The target was transcription antitermination factor NusB from the Microgenomates group.

Target sequence: MKSKNDPRHQQRIKSIQALFAWGITGNLDDDTISPVIGEISKIDDLIKTAAPKWPIEQINKVELAILRYAIWELKNQPQTPPKVIIDEAIEISKEFCDTNSSAFVNAVLGNIYKKQNG

Starting nanobody (VHH), numbered sequentially along the chain: QLQLVESGGGLVQAGGSLRLSCTASGSTGIMGWFRQGPGKEREFVAVISRSMGFTYYVDSVKGRFTISRDNAKNTLYLQMNSLKSEDTAVYYCAAIDSRIGDFAYWGKGTRVTVSS

Structure prediction before any mutation:
């Protein structure tokens, strides 16, 4: 049960929760997610390209927050292996979303990672 | 079609506590509390997922307010402790419409007044 007690896992959950709240309020004063918000247009463009059937507005808000943070990590945290980032996003989606969410999160992140490295 | 009814508001002295309830007419996904103080814009207070493990609070209420829900009763709660005068507001229960991914269902609100 390493992931639930891991400080990095807990920090990811806190950041994703803040992004979720930002996404539904539009005006959240939480400095921990300011770097993600500063790149939100580029991040959302990657999501749109990887999941063209789904307008951002129709993506589940918890899934969207998970994707936004994971994509930001993939772009901005070169010392963290991409498999760790993707596996963490999948585990968080299993913890907080329905059974279909982890497959969606995996497909989107896999698509983005392959296109950036392929 | 989904109806949300808040209750539990009232007059309370600073430092006191209140518990707000919100009963939904049917099953709901993500729910939250918002508030609107006198002469102010409506602001976010707290949100909770259906599974209840995913919560978030605005900084001004962290450590003082606790959001919770009872899915069997279709009821959302806000436990408000250590109340301050700036907590004076009409409190609104809200639920996300999954088709648009935004809060589309709102109650009429319950008034909380915190006196010094």
């Amino acid at each position: 049960m390493k992931s639930k007690n891991d400080p990095r896992h807990q920090q990811r959950i806190k950041s994703i929760q803040a992004l979720f709240a930002w996404g539904i309020t539009g005006n959240l004063d939480d400095d921990t997610i300011s770097p993600v918000i500063g790149e939100i247009s580029k991040i959302d463009d990657l999501i749109k390209t990887a999941a063209p059937k789904w307008p951002i507005e129709q993506i589940n808000k918890v899934e969207l927050a998970i994707l936004r943070y994971a994509i930001w990590e993939l772009k901005n945290q070169p010392q963290t292996p991409p498999k760790v980032i993707i596996d963490e996003a999948i585990e968080i989606s299993k913890e907080f979303c329905d059974t279909n969410s982890s497959a969606f999160v995996n497909a989107v992140l896999g698509n983005i990672y392959k296109k950036q490295n392929g | 079609q989904l109806q949300l009814v808040e209750s539990g508001g009232g007059l309370v002295q600073a430092g006191g506590s209140l518990r707000l309830s919100c009963t939904a007419s049917g099953s709901t996904g993500i729910m939250g509390w918002f508030r609107q103080g006198p002469g102010k814009e409506r602001e976010f207070v707290a949100v909770i997922s259906r599974s209840m493990g995913f919560t978030y609070y605005v900084d001004s209420v962290k450590g003082r307010f606790t959001i919770s829900r009872d899915n069997a009763k279709n009821t959302l709660y806000l436990q408000m402790n250590s109340l301050k005068s700036e907590d004076t507001a009409v409190y609104y229960c809200a639920a996300i419409d999954s088709r648009i991914g935004d809060f589309a269902y709102w109650g009429k609100g319950t008034r909380v007044t915190v006196s010094s």

All structures and binding effects were computed from modelled complexes, and none was measured.

The first step put aspartate in place of binder Val47, histidine in place of Ser51 and glutamine in place of Tyr56, and predicted affinity decreased. Val47 had rested against target Phe20, while Tyr56 had covered target Gln17, Ala18, Ala21 and Leu28 and hydrogen-bonded to Asp30. Ser51 had only grazed the target. The variant could not be placed reliably, but polar replacements plausibly suited this largely nonpolar surface poorly. The starting design remained the incumbent, the best design so far.

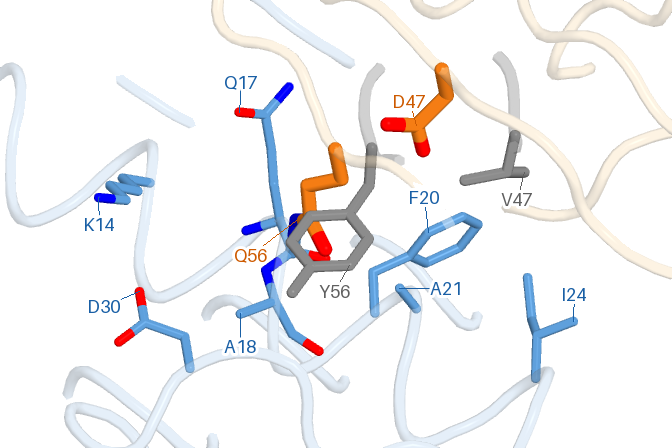
Glutamine in place of Tyr56 and aspartate in place of Val47 near target Gln17, Phe20, Ala21 and Asp30, with old side chains gray, new ones orange and target residues blue. Each close-up shows one of several predicted models, with close polar atoms joined by dashes; the text goes by what most predictions agree on, which may be fewer bonds.

The second step, leucine in place of binder Thr55, left predicted affinity essentially unchanged. Both residues hydrogen-bonded to target Gln17 through their backbone. The pose shifted, adding backbone hydrogen bonds from binder Gly53 to target Gln17 and between binder Gly101 and the main chain of target Lys61, while binder Ile30 left target Phe20. Gains and losses may have cancelled, and the substitution was not kept.

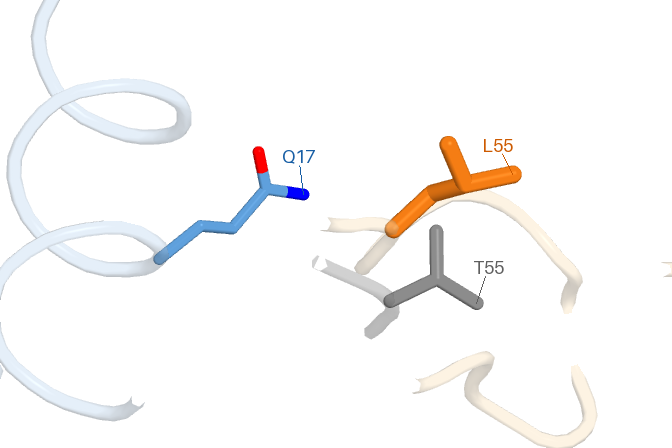
Leucine in place of Thr55, beside target Gln17.

With proline in place of binder Ile30, aspartate in place of Gly53 and leucine in place of Ile96, the third step's variant was predicted to bind about as tightly as the incumbent. Pro30 reached target Ile24 as well as Phe20, Asp53 met target Phe96 and made a backbone hydrogen bond to Gln17, and Leu96 settled against target Ile24 and Lys61. These added contacts did not explain the flat result, and the incumbent stood.

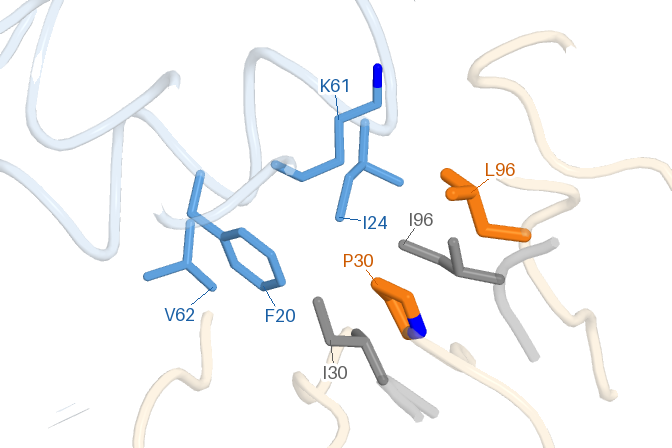
Proline in place of Ile30 and leucine in place of Ile96, with target Phe20, Ile24, Lys61 and Val62.

Tyrosine in place of binder Arg99, the fourth step, made no appreciable difference to predicted binding. The arginine had only brushed target Gln58, whereas the tyrosine lay against target Asn60 and Val62 and formed a main-chain hydrogen bond with Lys61. Again, more contact brought no evident benefit, and arginine was retained.

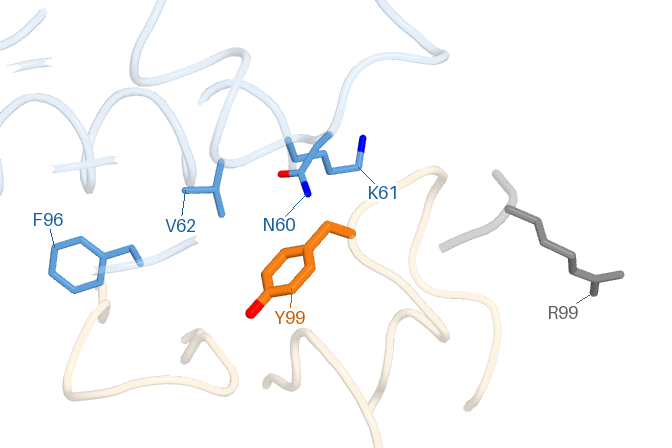
Tyrosine in place of Arg99 near target Asn60, Lys61 and Val62, with the old binder laid onto the new pose.

The fifth step introduced phenylalanine in place of binder Ile96 and was predicted to strengthen binding. Isoleucine had scarcely reached target Ile24 and Lys61, but the ring made close contact with both. Its broad face probably suited Ile24 and the aliphatic stretch of the lysine side chain. This variant became the incumbent.

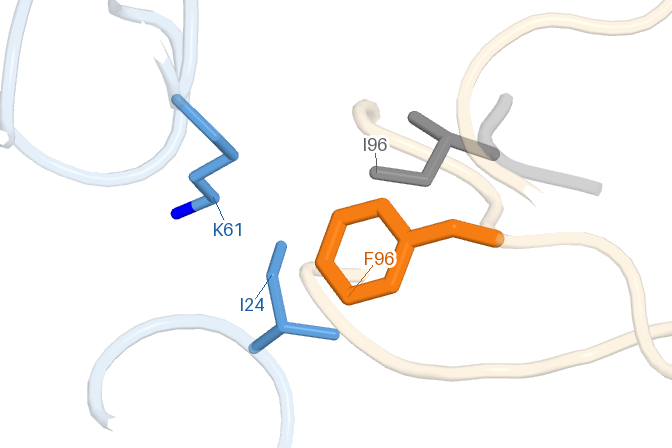
Phenylalanine in place of Ile96, with target Ile24 and Lys61.

In the sixth step, methionine in place of binder Ile30, tyrosine in place of Val47 and leucine in place of Phe96 were together predicted to impair binding severely. In the incumbent, these residues had collectively covered target Phe20, Ile24 and Lys61. No dependable pose emerged for the variant, which was discarded. Reshaping so much of one hydrophobic cluster may have spoiled its fit.

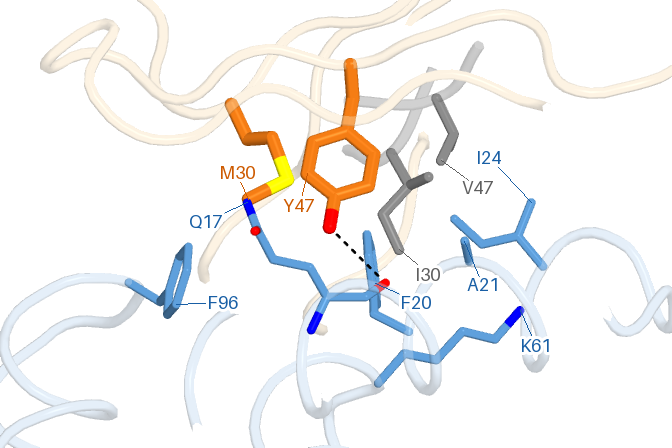
Tyrosine in place of Val47 and methionine in place of Ile30, around target Phe20, Ile24 and Lys61.

The seventh step combined glutamate in place of binder Met52, alanine in place of Gly53 and leucine in place of Phe96, giving a variant predicted to bind more weakly. Met52 had lacked a steady partner, and Gly53 had only skimmed target Gln17 and Phe96. Losing the ring against target Ile24 and Lys61 was a plausible cause, but the pose was uncertain and the substitutions were not separated. None was kept.

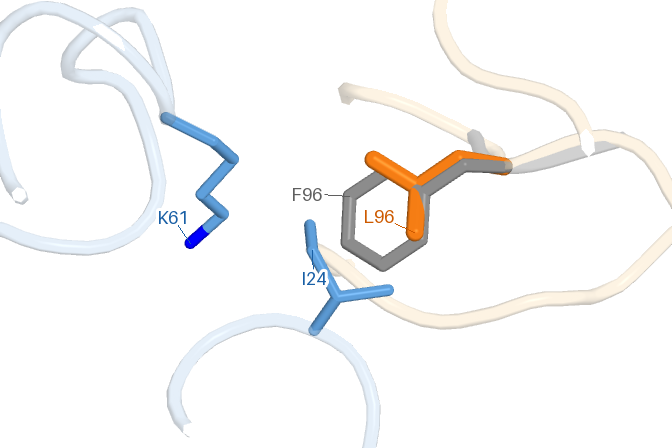
Leucine in place of binder Phe96 near target Ile24 and Lys61, with the variant laid onto the earlier pose.

Glycine in place of binder Ser49, isoleucine in place of Gly53 and methionine in place of Phe103 made up the eighth step, which was predicted to weaken binding. Phe103 had leaned on target Ile24, while Ser49 had lightly touched target Phe20 and Val62. Removing one glycine and adding another could have altered backbone preferences, but without a reliable pose the cause stayed unresolved. The incumbent was unchanged.

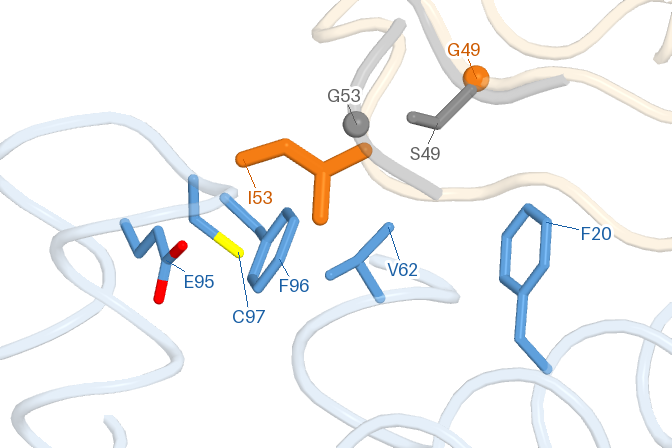
Isoleucine in place of Gly53 and glycine in place of Ser49, laid onto the earlier pose near target Phe20, Val62 and Phe96.

At the ninth step, with leucine in place of binder Ile30, predicted affinity decreased sharply. Ile30 had nestled among target Phe20, Ile24 and Lys61, and the leucine variant could not be positioned with confidence. Because the two residues are isomers, the site appeared sensitive to shape, with leucine's more distant branch point perhaps fitting badly. Isoleucine stayed.

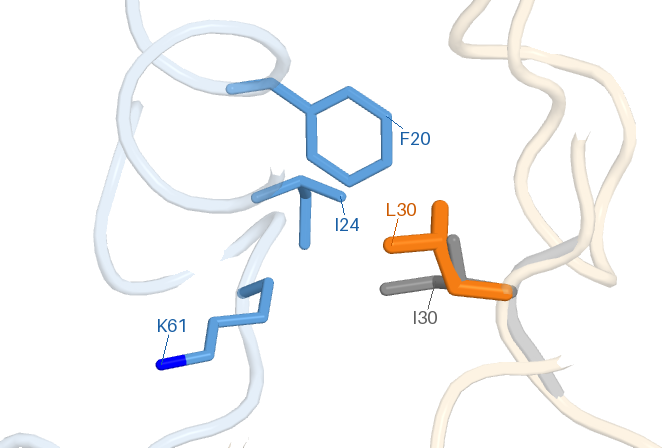
Leucine in place of Ile30, laid onto the earlier pose beside target Phe20, Ile24 and Lys61.

The tenth step again put leucine in place of binder Thr55 and was predicted to improve binding. In this incumbent Thr55 had only marginal contact with target Gln17, whereas Leu55 made a backbone hydrogen bond to it. Binder Phe34 and Phe44 gained contact with target Ile24, and binder Ser49 with target Phe96. Binder Ile30, Phe54 and Phe96 lost contact with target Phe20, Ile16 and Ile24, respectively. Having been neutral in the second step, the substitution apparently depended on the phenylalanine now at binder position 96. It was carried forward.

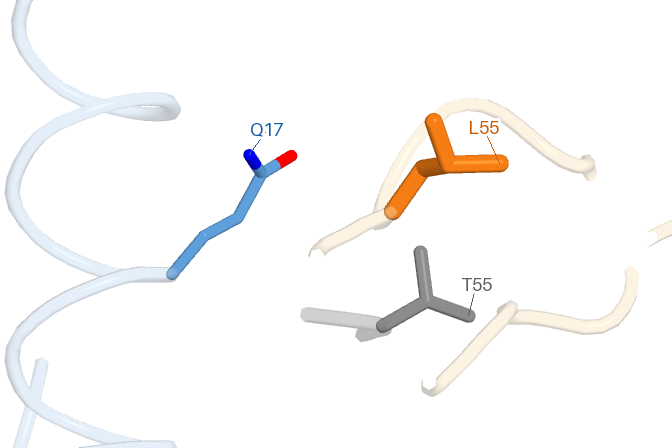
Leucine in place of Thr55, shown with target Gln17.

Glutamine in place of binder Gly29, the eleventh step, left predicted binding much as it was. Where glycine had made no steady contact, glutamine hydrogen-bonded to the backbone of target Glu95 and lay against target Phe96. Binder Asp59 also met target Asp29, but binder Tyr56 lost target Leu28 and its hydrogen bond to Asp30, possibly offsetting the gains. The substitution was not adopted.

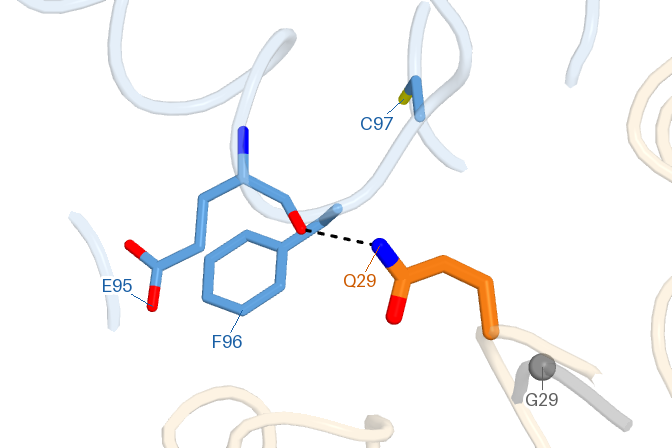
Glutamine in place of Gly29, with target Glu95, Phe96 and Cys97.

The twelfth step tested leucine in place of binder Phe96 alone, and the variant was predicted to bind more weakly. The ring had by now been contacting target Phe20, Asn60, Lys61 and Val62, whereas leucine only grazed Asn60 and Val62. Binder Ile30 and Phe54 gained contact with target Val62, but evidently did not compensate. Leucine seemed too small to span this patch, and phenylalanine was retained.

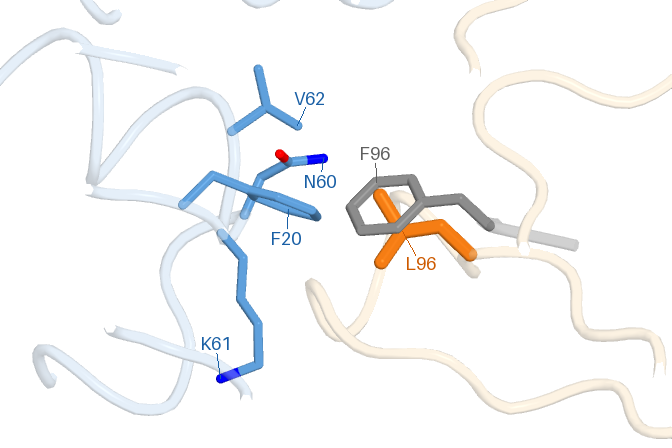
Leucine in place of binder Phe96, with target Phe20, Asn60, Lys61 and Val62.

The thirteenth step brought tryptophan in place of binder Ser51, arginine in place of Tyr56 and tryptophan in place of Phe96, with a large decrease in predicted affinity. Ser51 had just reached target Glu95 and Phe96, while both aromatic residues had made broad contacts. The tryptophans may have crowded the interface, and arginine may have matched target Ala18, Ala21 and Leu28 poorly, although no trustworthy pose was available to show this. The incumbent stood.

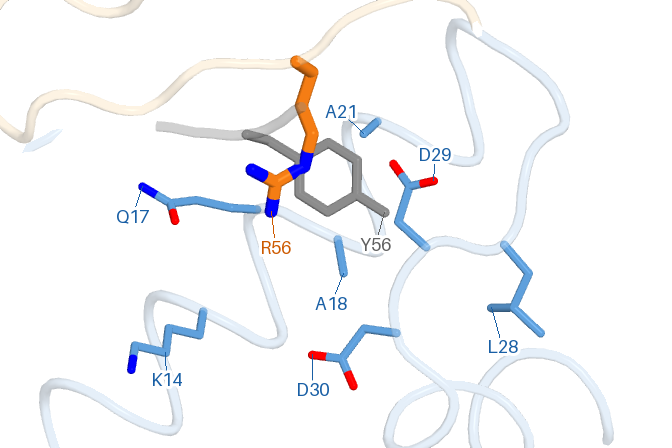
Arginine in place of Tyr56, near target Gln17, Ala18, Ala21, Leu28 and Asp30.

The fourteenth step combined glutamine in place of binder Gly29, tryptophan in place of Ser49 and histidine in place of Tyr56, and the variant was predicted to bind far more tightly. Ser49 had contacted target Phe96, but in a shifted pose Trp49 spanned target Gln17, Phe20, Val62 and Phe96. Binder Gln29 and Ser51 also met target Phe96, and the Ser51 backbone hydrogen-bonded to target Gln17. Of the tyrosine's partners, His56 kept only target Ala21. At target Phe20, binder Ile30 returned as Val47 and Phe54 withdrew. The large indole plausibly tied the hydrophobic surface together, but no variant isolated its effect, and Gln29 alone had been neutral. All three substitutions entered the incumbent.

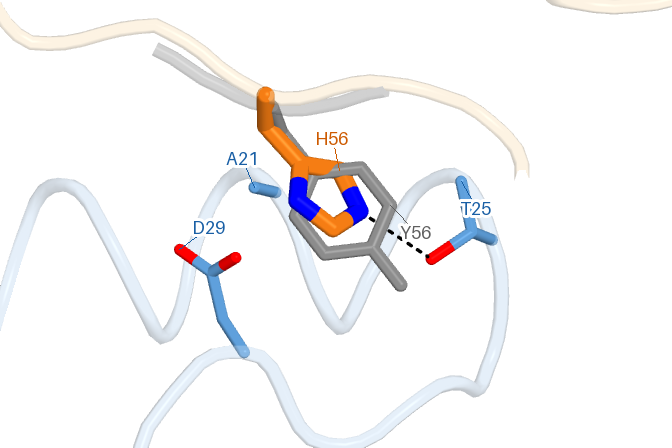
Histidine in place of Tyr56 near target Ala21, Thr25 and Asp29, with the old binder laid onto the new pose.

Arginine in place of binder Gly101, the fifteenth step, was predicted to weaken binding greatly. Gly101 had formed a main-chain hydrogen bond with the backbone of target Lys61, a close approach that may have left no room for a long side chain, especially a positive one beside lysine. The variant had no well-defined pose and was dropped.

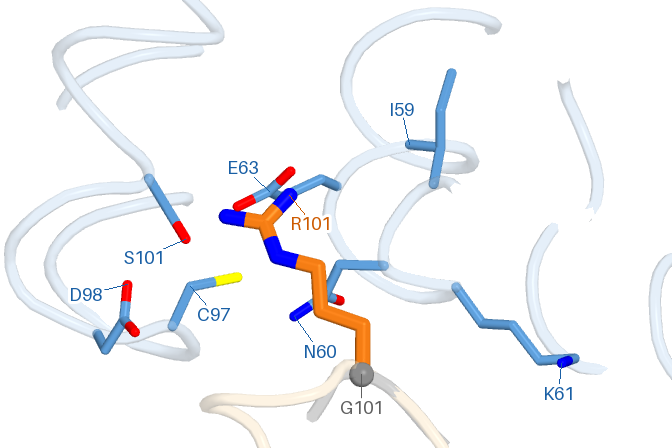
Arginine in place of Gly101, laid onto the earlier pose near target Asn60, Lys61, Glu63 and Asp98.

In the sixteenth step, with valine in place of binder Ile30, methionine in place of Phe54 and lysine in place of Arg99, predicted affinity decreased steeply. Val30 still contacted target Phe20. Phe54 had covered target Gln17, Ala18 and Ala21, whereas Met54 lay along Lys14 and Gln17, and Lys99 failed to preserve the arginine's salt bridge with target Asp98. Binder Ser51 also lost its hydrogen bond to target Gln17. Any of these changes could have contributed, and the variant was rejected.

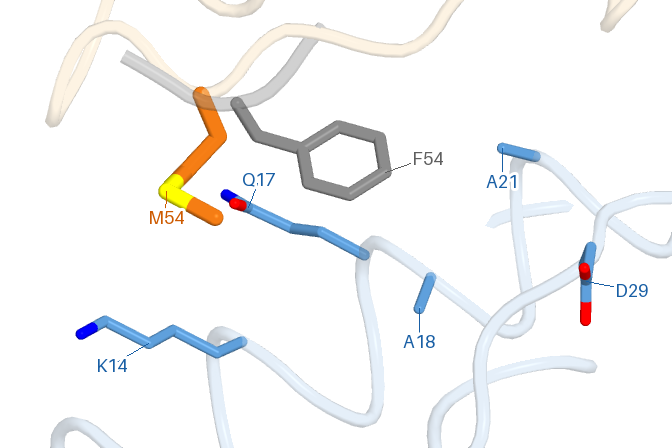
Methionine in place of Phe54, with target Lys14, Gln17, Ala18 and Ala21.

The best design overall came from the fourteenth step. It differed from the start by binder Gln29, Trp49, Leu55, His56 and Phe96, had a confidently modelled interface, and was predicted to bind far more tightly.

Its sequence was: QLQLVESGGGLVQAGGSLRLSCTASGSTQIMGWFRQGPGKEREFVAVIWRSMGFLHYVDSVKGRFTISRDNAKNTLYLQMNSLKSEDTAVYYCAAFDSRIGDFAYWGKGTRVTVSS

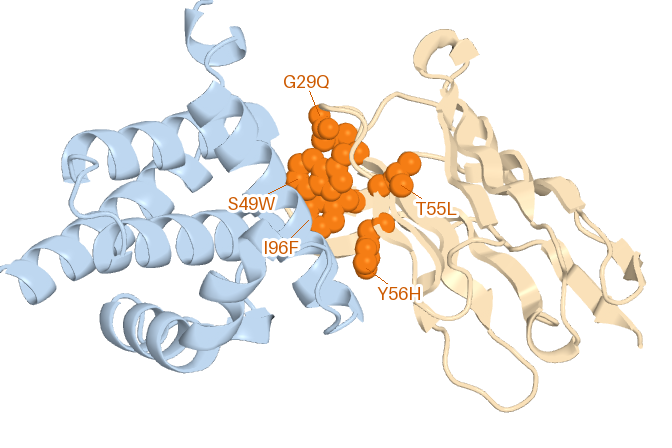
The whole final complex, with the target pale blue, the binder pale orange and side chains differing from the start as orange spheres.

Taken together, the predictions favored aromatic coverage of the hydrophobic surface around target Phe20, Val62 and Phe96, supplied by binder Trp49 and Phe96, with Ile30 alongside. Single substitutions supported phenylalanine at 96 and isoleucine at 30, whereas Trp49 was assessed only with Gln29 and His56. Binder Phe44, Met52, Phe54 and His56 lined the target helix from Gln10 to Thr25, and Leu55 was favored once binder Phe96 was present. Polar anchors included backbone hydrogen bonds from binder Ser51, Ser98 and Gly101 to target Gln17, Asn60 and Lys61, and salt bridges from binder Arg99 and Asp102 to target Asp98 and Lys61, respectively.

The predictions disfavored leucine in place of binder Ile30 or Phe96 and arginine in place of Gly101. Less certainly, because the substitutions came in groups, they also disfavored aspartate or tyrosine at binder position 47, bulky residues at 51, glutamine or arginine at 56, and the joint loss of Phe54 and the Arg99 salt bridge. Extra contacts alone often left predicted affinity unchanged, and the favored side chains appeared to be those whose shape suited both the target and their neighbors in the binder.